# Worked Problems on a Binder for a SpoVR-like Protein

Near the very end of the target chain, a phenylalanine sits in a loop between glycine and alanine, an aromatic side chain in a stretch of otherwise tiny residues. The target is a SpoVR like family protein from Bacteria, and the sequence shown may be only one domain of it. The binder is a 64-residue minibinder. Every structure and every verdict on binding here is computed, resting on how a structure prediction model scored the interface; nothing is measured.

Target sequence: MQTAAQVVAFWNEAGPAKWFARDDAFDARFRALFLEEHHAAASRAREHWLSTAEGALALMLLLDQFPRNCFRGTAHSYATDGLARHYAMRAVEEGLDLELLPKLRAFIYLPFEHSEELQDQDRSVAMFDVLGDKQYLQFAELHRDIIRRFGRFPHRNAVLGRMTTMEEMDFLAEGGFAG

Starting binder sequence: SVVDVGLTPAQMQRGAKQWKNYLKSKGADTSGFDNFDKLSDEEKDDLQIRIAYMYNEFLAPVEN

The predicted pose of the binder on its target:
């Protein structure tokens, strides 16, 4: 059994190069240490962690990041996104995000960036605009541009068993943003 | 100090092309892609991390 502090320490010590990269050894270590806690969070057995900023961050890491790192190429990568957004909204409403350093605070907001709902995309862009990191904001805006255009993320279609439209096929074939 | 983001040179090139194309489409400054060697160490690390994010989030899932 792992604590919220252990989840946050693992992530913080890894740093940005691991947060946004693919590293199979890192993913295997993340899985080995925290698979049990991911399942506990996914079953709502850790809602009491929302009493602190660290606990809230740990929940986002277990529900938003862990599946993306440890279940790549499967539908489970996205399966706990809804719960992550629910907890993220509660954390922001309580001001818990503001207790975190900006680079970690970003992970409270990423569940909104990962949403296929336009309202959540607008929240994401607003939150990253306030955060003040130019490149985090640029990625938030990129995600929103995709949702504004298609209503969903076309790159997820295959894994989610969704039929790709002709417009989405052209987008994917061109690598997205043809200039 | 260039960070290791775990991409091959070809993957870095694909990610860089797409991130640059997106930024151009928004009218943003892309001079750092052409002047990488003149960027500060922090700017170099940040750009490579963002290229990796573009690649892993949007390109890797549709390759293969």
């Amino acid at each position: 059994m792992q604590t919220a502090a252990q989840v946050v320490a693992f992530w913080n010590e890894a740093g940005p190069a691991k947060w946004f990269a693919r590293d199979d050894a890192f993913d295997a270590r993340f899985r080995a240490l925290f698979l049990e806690e991911h399942h506990a969070a996914a079953s709502r057995a850790r809602e009491h962690w929302l009493s602190t900023a660290e606990g809230a961050l740990a929940l986002m890491l277990l529900l938003d990041q862990f599946p993306r790192n440890c279940f790549r190429g499967t539908a489970h990568s996205y399966a706990t996104d809804g719960l992550a957004r629910h907890y993220a909204m509660r954390a922001v409403e309580e001001g818990l995000d503001l207790e975190l350093l900006p680079k970690l605070r970003a992970f409270i907001y990423l569940p909104f960036e990962h949403s296929e709902e336009l309202q959540d995309q607008d929240r994401s862009v607003a939150m990253f605009d306030v955060l003040g990191d130019k490149q985090y904001l640029q990625f938030a805006e990129l995600h929103r541009d995709i949702i504004r255009r298609f209503g969903r993320f076309p790159h997820r279609n295959a894994v989610l068993g969704r039929m790709t439209t002709m417009e989405e096929m052209d987008f994917l074939a061109e690598g997205g943003f043809a200039g | 100090s260039v960070v290791d983001v775990g991409l091959t040179p070809a993957q870095m090139q694909r990610g860089a092309k797409q991130w640059k194309n997106y930024l151009k489409s928004k009218g943003a400054d892309t001079s750092g892609f052409d002047n990488f060697d003149k960027l500060s160490d922090e700017e170099k690390d940040d750009l490579q991390i963002r290229i990796a994010y573009m690649y892993n989030e949007f390109l890797a899932p549709v390759e293969n």

That phenylalanine is the target's Phe177. In the starting model, two binder helices cover the site. Helix 1 places Gln18, Asn21 and Tyr22 by the target's C-terminal loop, with Tyr22 also reaching the target's Leu142 and Asp145. Helix 2 places Ile49 against the target's Pro16, Ala17 and Phe20, Tyr53 against Phe20 and Phe139, and Phe58 in a pocket formed by Leu142, His143, Ile146 and His155. Each problem below changes the running best, which at first is this starting design.

## 1. Glutamate in place of Arg50

Q: Arg50 sits on the binder's helix 2, facing the target's Asp133, Gln135 and Phe139. Is the variant with glutamate in place of Arg50 predicted to bind the target worse than the running best?

A: No, it is predicted to be better, and it becomes the running best. Arg50 forms a salt bridge with the target's Asp133 and a hydrogen bond to Gln135, and packs against Gln135 and Phe139. Glu50 gives up the salt bridge but keeps the rest. Nearby, the binder's Tyr53 now also touches the target's His143. Losing a salt bridge would normally count against a variant, so the contacts do not explain this gain.

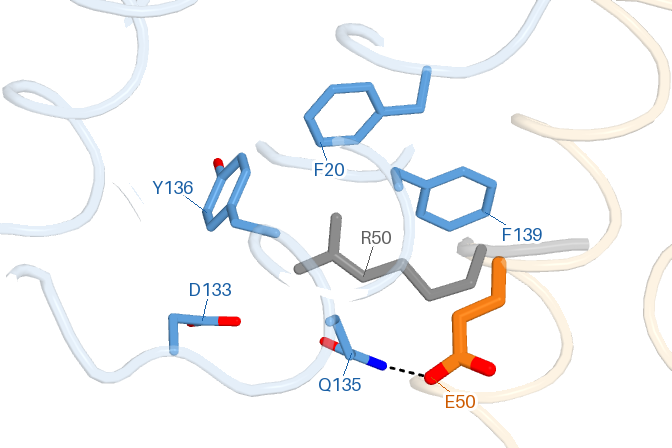
Glutamate in place of the binder's Arg50, with the old side chain in gray, the new one in orange and the target's Phe20, Asp133, Gln135, Tyr136 and Phe139 in blue. Each close-up shows one of several predicted models, with close polar atoms joined by dashes; the text counts only contacts that most of the models share.

## 2. Phenylalanine in place of Leu23

Q: Leu23 is on the binder's helix 1, at the margin of the interface near the target's Gln138. What verdict would you give phenylalanine in place of Leu23 for binding the target?

A: Unfavourable; binding is predicted to go down by a wide margin, and the running best stands. Leu23 makes only a glancing contact with the target's Gln138, and Phe23 does much the same. Nothing in the contacts accounts for so large a drop. The bulkier ring may fit poorly in its surroundings, but that is a guess.

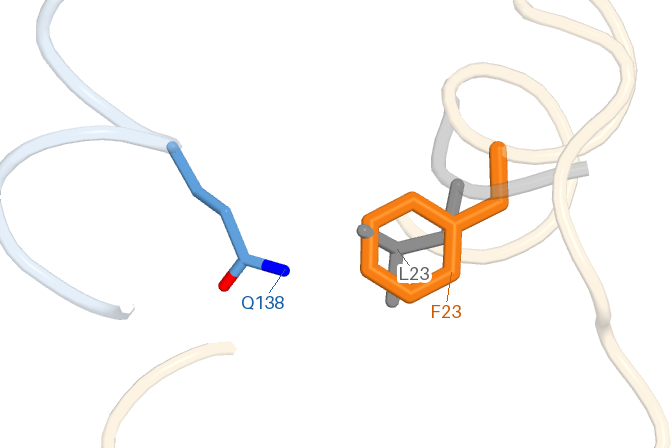
Phenylalanine in place of the binder's Leu23, shown with the target's Gln138.

## 3. Isoleucine in place of Val62

Q: Val62 lies in the loop after the binder's helix 2, against the target's His155 and Leu172. I'd be much obliged if you could tell me whether isoleucine in place of Val62 improves the predicted affinity of this binder for the target.

A: No, the predicted affinity is steady, and the running best keeps its valine. Both side chains rest on the target's His155 and Leu172. Isoleucine is one carbon larger and just as nonpolar, so the likely reading is that the extra bulk finds nothing new to touch.

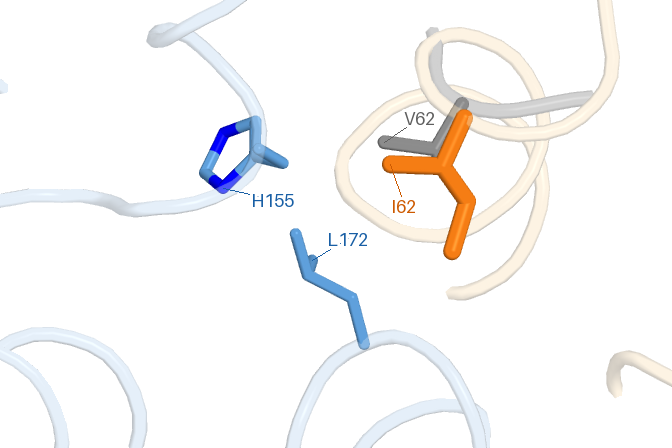
Isoleucine in place of the binder's Val62, shown with the target's His155 and Leu172.

## 4. Methionine in place of Phe58

Q: Phe58, late in the binder's helix 2, fills the pocket made by the target's Leu142, His143, Ile146 and His155. Is the variant with methionine in place of Phe58 predicted to bind worse than the running best?

A: Yes, it is predicted to be worse, so Phe58 stays in the running best. Met58 still touches Leu142, Ile146 and His155 but loses His143. Methionine is nonpolar too, yet it has no ring, and the probable cost is the aromatic surface that phenylalanine offers this pocket.

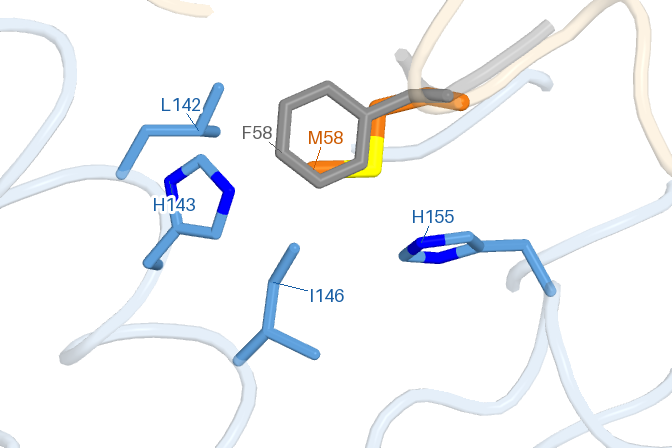
Methionine in place of the binder's Phe58, shown with the target's Leu142, His143, Ile146 and His155.

## 5. Glutamate in place of Ala10 and alanine in place of Gly15

Q: Ala10 and Gly15 are both on the binder's helix 1, and neither has a lasting contact with the target. What verdict would you give glutamate in place of Ala10, together with alanine in place of Gly15, for binding the target?

A: Favourable; binding is predicted to go up, and both replacements are carried into the running best. Neither new side chain touches the target. Elsewhere, the binder's Val5 gains contact with the target's Ala21, while Asp46 and Glu50 lose their hydrogen bonds to Gln135. The benefit may come from within the binder, since alanine generally suits a helix better than glycine does. The two replacements arrive together, so neither can be given the credit.

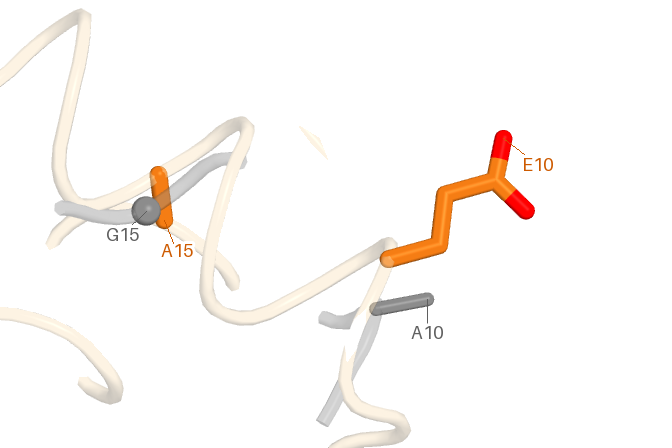
Glutamate in place of the binder's Ala10 and alanine in place of its Gly15, with no target residue close enough to be drawn.

## 6. Lysine in place of Leu23 and tyrosine in place of Glu57

Q: Leu23 now rests on the target's Gln138. Glu57, on the binder's helix 2, hydrogen-bonds to the target's His143 through its side chain and to His155 through its backbone. I'd be much obliged if you could tell me whether lysine in place of Leu23, with tyrosine in place of Glu57, improves the predicted affinity for the target.

A: No, the predicted affinity drops sharply, and neither replacement is kept in the running best. Lys23 has no lasting contact with the target. Tyr57 leans on the target's His114 and keeps the backbone bond to His155, but the bond to His143 is gone. Losing that polar partner probably hurts, though this pair cannot show how the damage divides.

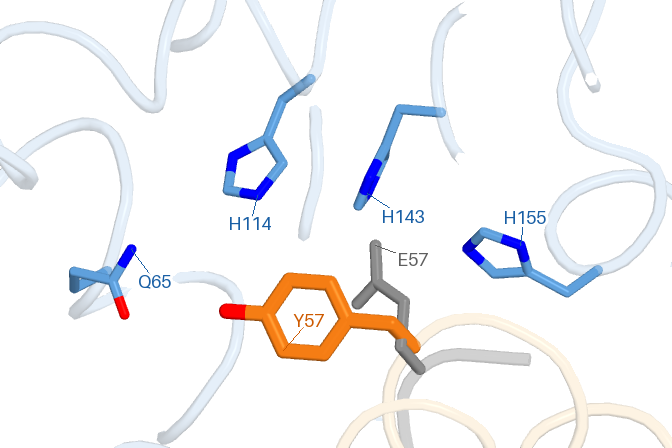
Tyrosine in place of the binder's Glu57, shown with the target's Gln65, His114, His143 and His155.

## 7. Tyrosine in place of Glu57

Q: Here the same replacement at position 57 of helix 2 is made alone, with Leu23 left in place. Is the variant with tyrosine in place of Glu57 predicted to bind the target worse than the running best?

A: Yes, it is predicted to be far worse, and the running best keeps Glu57. The backbone bond to the target's His155 survives, while the side-chain bond to His143 does not. The binder's Asp46 and Glu50 regain hydrogen bonds to Gln135, without rescuing the variant. Tyrosine at 57 is therefore enough for a large predicted loss by itself, plausibly because it trades a compact negative charge for a bulky neutral ring.

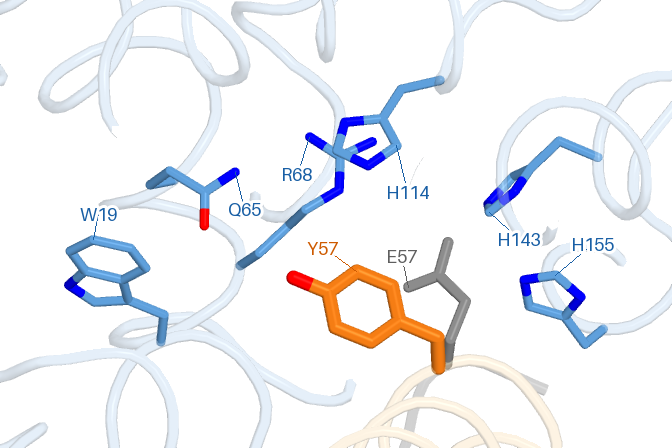
Tyrosine in place of the binder's Glu57, shown with the target's Trp19, Gln65, Arg68, His114, His143 and His155.

## 8. Tyrosine in place of Leu23 and alanine in place of Glu57

Q: Both positions change again, this time with the ring at 23 on helix 1 and a small side chain at 57 on helix 2. What verdict would you give tyrosine in place of Leu23, together with alanine in place of Glu57, for binding the target?

A: Unfavourable; binding is predicted to go down heavily, and the running best is unchanged. The model does not settle on a trustworthy placement for this variant, so its new contacts cannot be read. Alanine has no polar group with which to replace Glu57's bond to the target's His143, which may contribute. The share due to Tyr23 remains unknown.

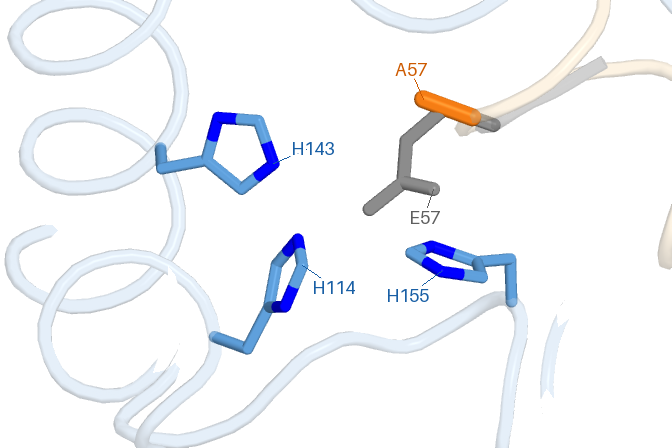
Alanine in place of the binder's Glu57, shown with the target's His114, His143 and His155.

## 9. Glutamate in place of Val5 and serine in place of Val62

Q: Val5, in the binder's opening loop, touches the target's Ala21. Val62, in the closing loop, touches His155 and Leu172. I'd be much obliged if you could tell me whether glutamate in place of Val5, with serine in place of Val62, improves the predicted affinity for the target.

A: No, the predicted affinity falls a long way, and both valines stay in the running best. Glu5 ends up near the target's Asp23, and two negative charges close together should repel. Ser62 keeps His155 but loses Leu172. The binder's Ile49 also loses its hold on Pro16 and Ala17. The two replacements are not tested apart, so the blame stays shared.

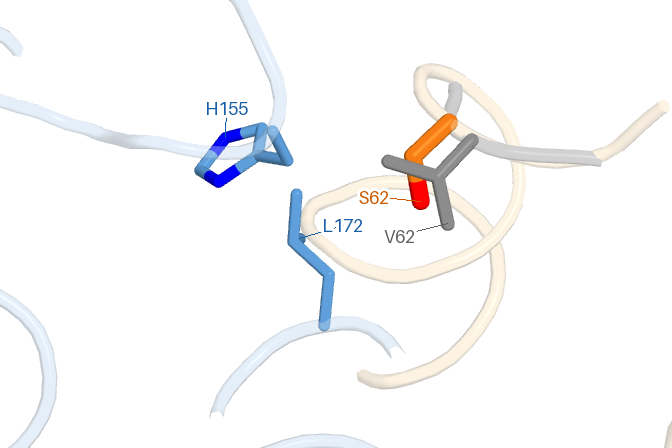
Serine in place of the binder's Val62, shown with the target's His155 and Leu172.

## 10. Methionine in place of Tyr53

Q: Tyr53, in the middle of the binder's helix 2, packs against the target's Phe20, Phe139 and His143 and hydrogen-bonds to Glu113. Is the variant with methionine in place of Tyr53 predicted to bind worse than the running best?

A: Yes, it is predicted to be worse, so Tyr53 remains. Met53 still covers the target's Phe20 and Phe139, but loses both His143 and the bond to Glu113. The likely weakness is that a nonpolar side chain leaves the charged Glu113 without a partner. New contacts elsewhere, including a hydrogen bond from the binder's Asn21 to the backbone of Phe177, do not make up the difference.

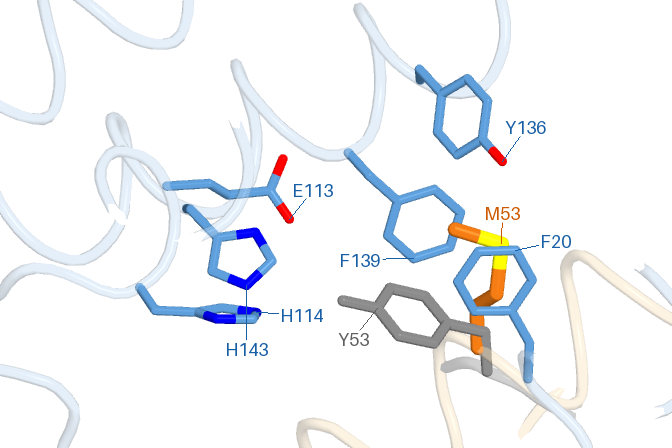
Methionine in place of the binder's Tyr53, shown with the target's Phe20, Glu113, His114, Tyr136, Phe139 and His143.

## 11. Valine in place of Phe58

Q: Position 58 on helix 2 comes up again, now with a small branched side chain facing the pocket of Leu142, His143, Ile146 and His155. What verdict would you give valine in place of Phe58 for binding the target?

A: Unfavourable; binding is predicted to go down, and the running best retains Phe58. Where phenylalanine packs firmly against all four target residues, Val58 only grazes its neighbours. The natural inference is size: valine is too short to fill the space. The binder's Glu57 also drifts close to the target's Glu113, a pairing of like charges.

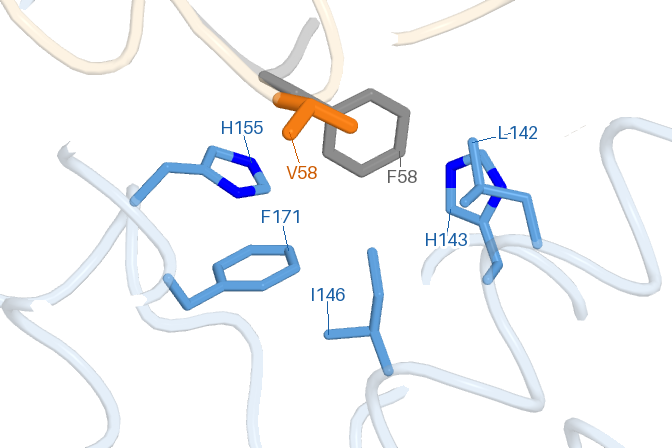
Valine in place of the binder's Phe58, shown with the target's Leu142, His143, Ile146, His155 and Phe171.

## 12. Glutamate in place of Ile49 and phenylalanine in place of Tyr53

Q: Ile49, on the binder's helix 2, packs against the target's Pro16, Ala17 and Phe20, one turn before Tyr53. I'd be much obliged if you could tell me whether glutamate in place of Ile49, with phenylalanine in place of Tyr53, improves the predicted affinity for the target.

A: No, the predicted affinity drops steeply, and neither replacement enters the running best. Glu49 keeps only Pro16. Phe53 holds on to Phe20, Phe139 and His143 but, without a hydroxyl, loses the bond to Glu113. A charged side chain on a nonpolar patch is a probable cause, although the change at 53 may add to it.

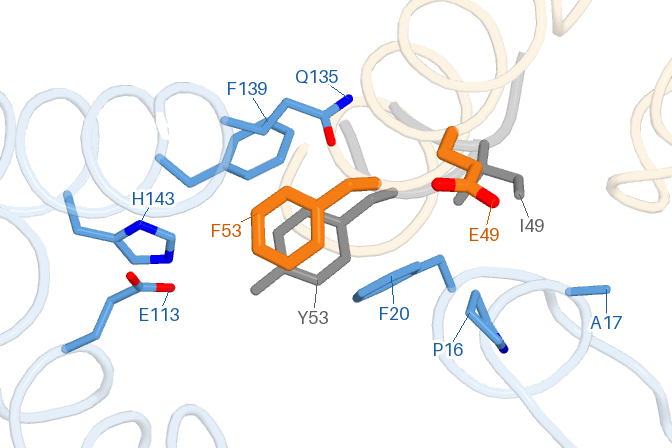
Phenylalanine in place of the binder's Tyr53 and glutamate in place of its Ile49, shown with the target's Pro16, Ala17, Phe20, Glu113, Gln135, Phe139 and His143.

## 13. Asparagine in place of Leu23 and methionine in place of Glu50

Q: Leu23 on helix 1 touches the target's Gln138, and Glu50 on helix 2 packs against Gln135 and Phe139. Is the variant with asparagine in place of Leu23 and methionine in place of Glu50 predicted to bind worse than the running best?

A: Yes, it is predicted to be much worse, and the running best is kept. Locally the new contacts look respectable: Asn23 hydrogen-bonds to the target's Gln138, and Met50 adds Tyr136 to its neighbours. Elsewhere, the binder's Val5 and Ala52 lose the target's Ala21, and Val62 loses Leu172. These small losses hardly explain so large a fall, and the pair cannot be separated.

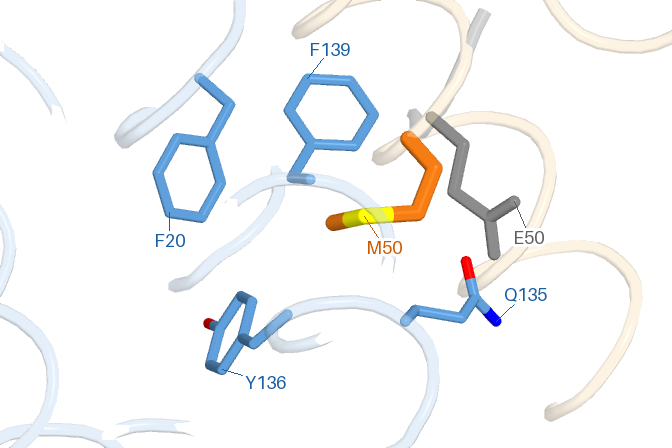
Methionine in place of the binder's Glu50, shown with the target's Phe20, Gln135, Tyr136 and Phe139.

## 14. Tryptophan in place of Tyr22 and glutamine in place of Glu50

Q: Tyr22, on the binder's helix 1, packs against the target's Leu142 and Phe177 and hydrogen-bonds to Asp145 and to the backbone of Leu142. What verdict would you give tryptophan in place of Tyr22, together with glutamine in place of Glu50, for binding the target?

A: Neutral; binding is predicted to stay flat, so the running best is not replaced. Trp22 loses the bond to Leu142's backbone but keeps the one to Asp145, and it spreads onto the target's Gln138 and Glu141. Gln50 packs just as Glu50 does. Perhaps the broader aromatic surface offsets the missing bond, though a combined result could also hide opposing effects.

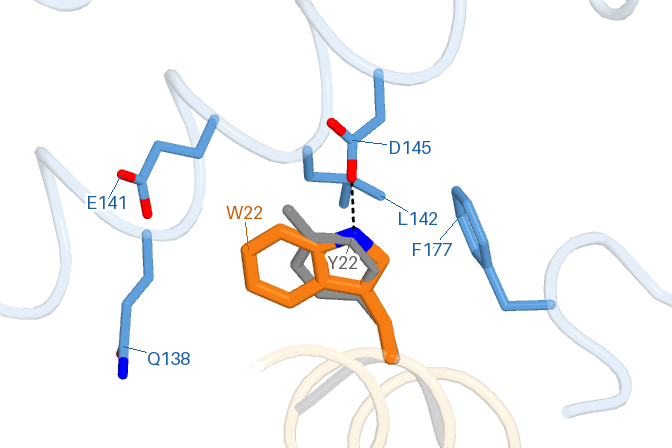
Tryptophan in place of the binder's Tyr22, shown with the target's Gln138, Glu141, Leu142, Asp145 and Phe177.

## 15. Arginine in place of Tyr53

Q: Position 53 on helix 2 now receives a long, positively charged side chain opposite the target's Glu113. I'd be much obliged if you could tell me whether arginine in place of Tyr53 improves the predicted affinity for the target.

A: Yes, the predicted affinity improves, and Arg53 enters the running best. It still packs against the target's Phe20 and Phe139, and forms a salt bridge with Glu113 where tyrosine had a hydrogen bond. Contact with His143 is lost, as is Val5's contact with Ala21. The binder's Glu57 also comes near Glu113, an unfavourable pairing. Opposite charges meeting at Glu113 are the likeliest source of the gain.

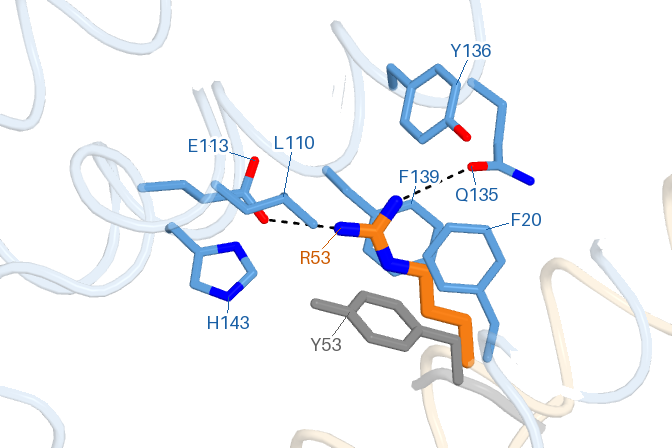
Arginine in place of the binder's Tyr53, shown with the target's Phe20, Leu110, Glu113, Gln135, Tyr136, Phe139 and His143.

## 16. Leucine in place of Tyr22

Q: Tyr22 on helix 1 still combines packing on the target's Leu142 and Phe177 with hydrogen bonds to Asp145 and Leu142's backbone. Is the variant with leucine in place of Tyr22 predicted to bind worse than the running best?

A: Yes, it is predicted to be far worse, and Tyr22 stays in the running best. The modelled placement is too uncertain for the new contacts to be read. Leucine is nonpolar and has no ring, so it can supply neither the hydrogen bonds nor the aromatic surface, a plausible reason for the loss.

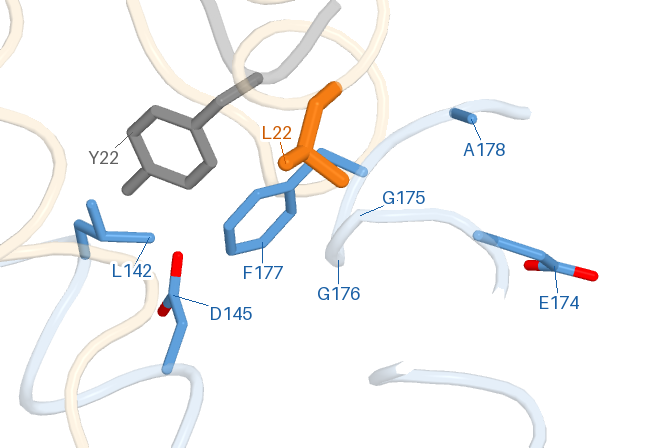
Leucine in place of the binder's Tyr22, laid onto the earlier design's pose and shown with the target's Leu142, Asp145, Glu174, Gly175, Gly176, Phe177 and Ala178.

## 17. Serine in place of Gln18

Q: Gln18, on the binder's helix 1, hydrogen-bonds to the backbone of the target's Glu174 and Phe177 and packs on Gly175. What verdict would you give serine in place of Gln18 for binding the target?

A: Unfavourable; binding is predicted to go down severely, and the running best keeps Gln18. Ser18 merely brushes the target's Phe177, and the binder shifts its position on the target. Asn21 loses Phe177 and Val62 loses His155. Serine is polar as well, so the probable fault is its length: it is too short to reach the loop.

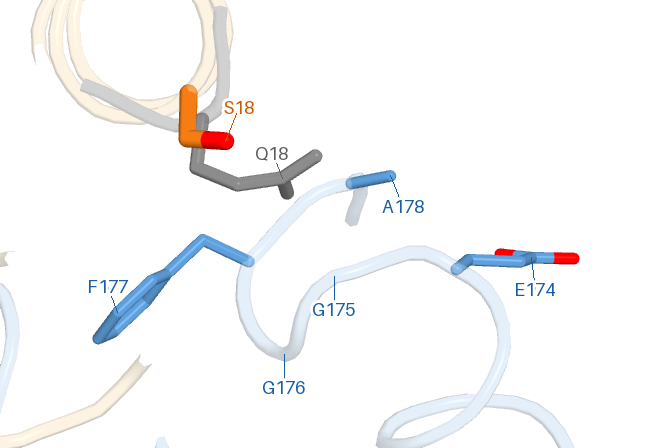
Serine in place of the binder's Gln18, shown with the target's Glu174, Gly175, Gly176, Phe177 and Ala178.

## 18. Methionine in place of Gln18

Q: The same position on helix 1 now takes a side chain about as long as glutamine but nonpolar. I'd be much obliged if you could tell me whether methionine in place of Gln18 improves the predicted affinity for the target.

A: No, the predicted affinity is steady, and the running best keeps its glutamine. Met18 gives up the hydrogen bonds to the loop's backbone and packs instead on the target's Phe171 and Phe177. Nonpolar contact with two aromatic rings seems to compensate for the lost polar contacts.

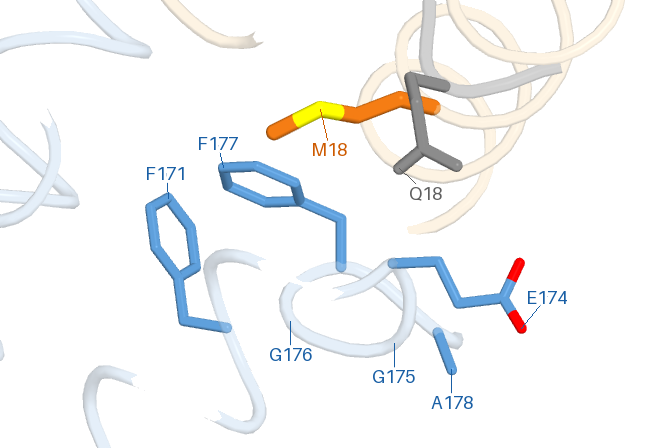
Methionine in place of the binder's Gln18, shown with the target's Phe171, Glu174, Gly175, Gly176, Phe177 and Ala178.

## The best design

The overall best is the variant from problem 15. It differs from the start by Glu10, Ala15, Glu50 and Arg53, and its predicted binding is far better than that of the starting design.

Best binder sequence: SVVDVGLTPEQMQRAAKQWKNYLKSKGADTSGFDNFDKLSDEEKDDLQIEIARMYNEFLAPVEN

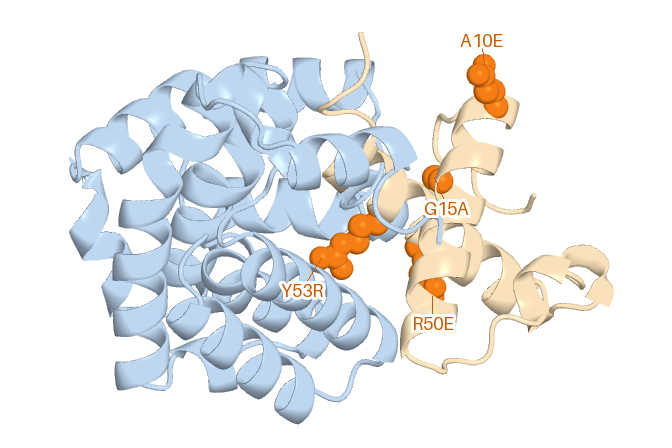
The whole final complex, with the target in pale blue, the binder in pale orange and the side chains that differ from the start as orange spheres.

## What this target wants from a binder

The predictions favor a binder that meets the target's C-terminal loop with a long side chain at position 18. Glutamine and methionine score alike there by different contacts, while short serine fails. At 22 they favor an aromatic side chain that can also hydrogen-bond to the target's Asp145: tyrosine serves, tryptophan holds level in company with another change, and leucine does badly.

On helix 2, the pocket around the target's Leu142, His143, Ile146 and His155 calls for phenylalanine at 58, since methionine and valine both lose ground. Position 53 should cover Phe20 and Phe139 while answering the charge of Glu113, which arginine does best among those tried. Glutamate at 57 is worth keeping for His143: tyrosine alone is costly, and alanine fares badly in a pair. Position 49 probably needs to stay nonpolar, though glutamate was tried there only alongside a second change.

Some advice is looser. Glutamate is predicted to beat arginine at 50, for reasons the contacts do not show. Leucine at 23 is best left alone, as phenylalanine by itself is harmful and every paired change there also fails. Valine and isoleucine are interchangeable at 62. Negative charge near the target's Asp23 looks unwise, on the evidence of one paired variant. Finally, the gain from Glu10 and Ala15 together suggests that positions away from the interface also deserve attention.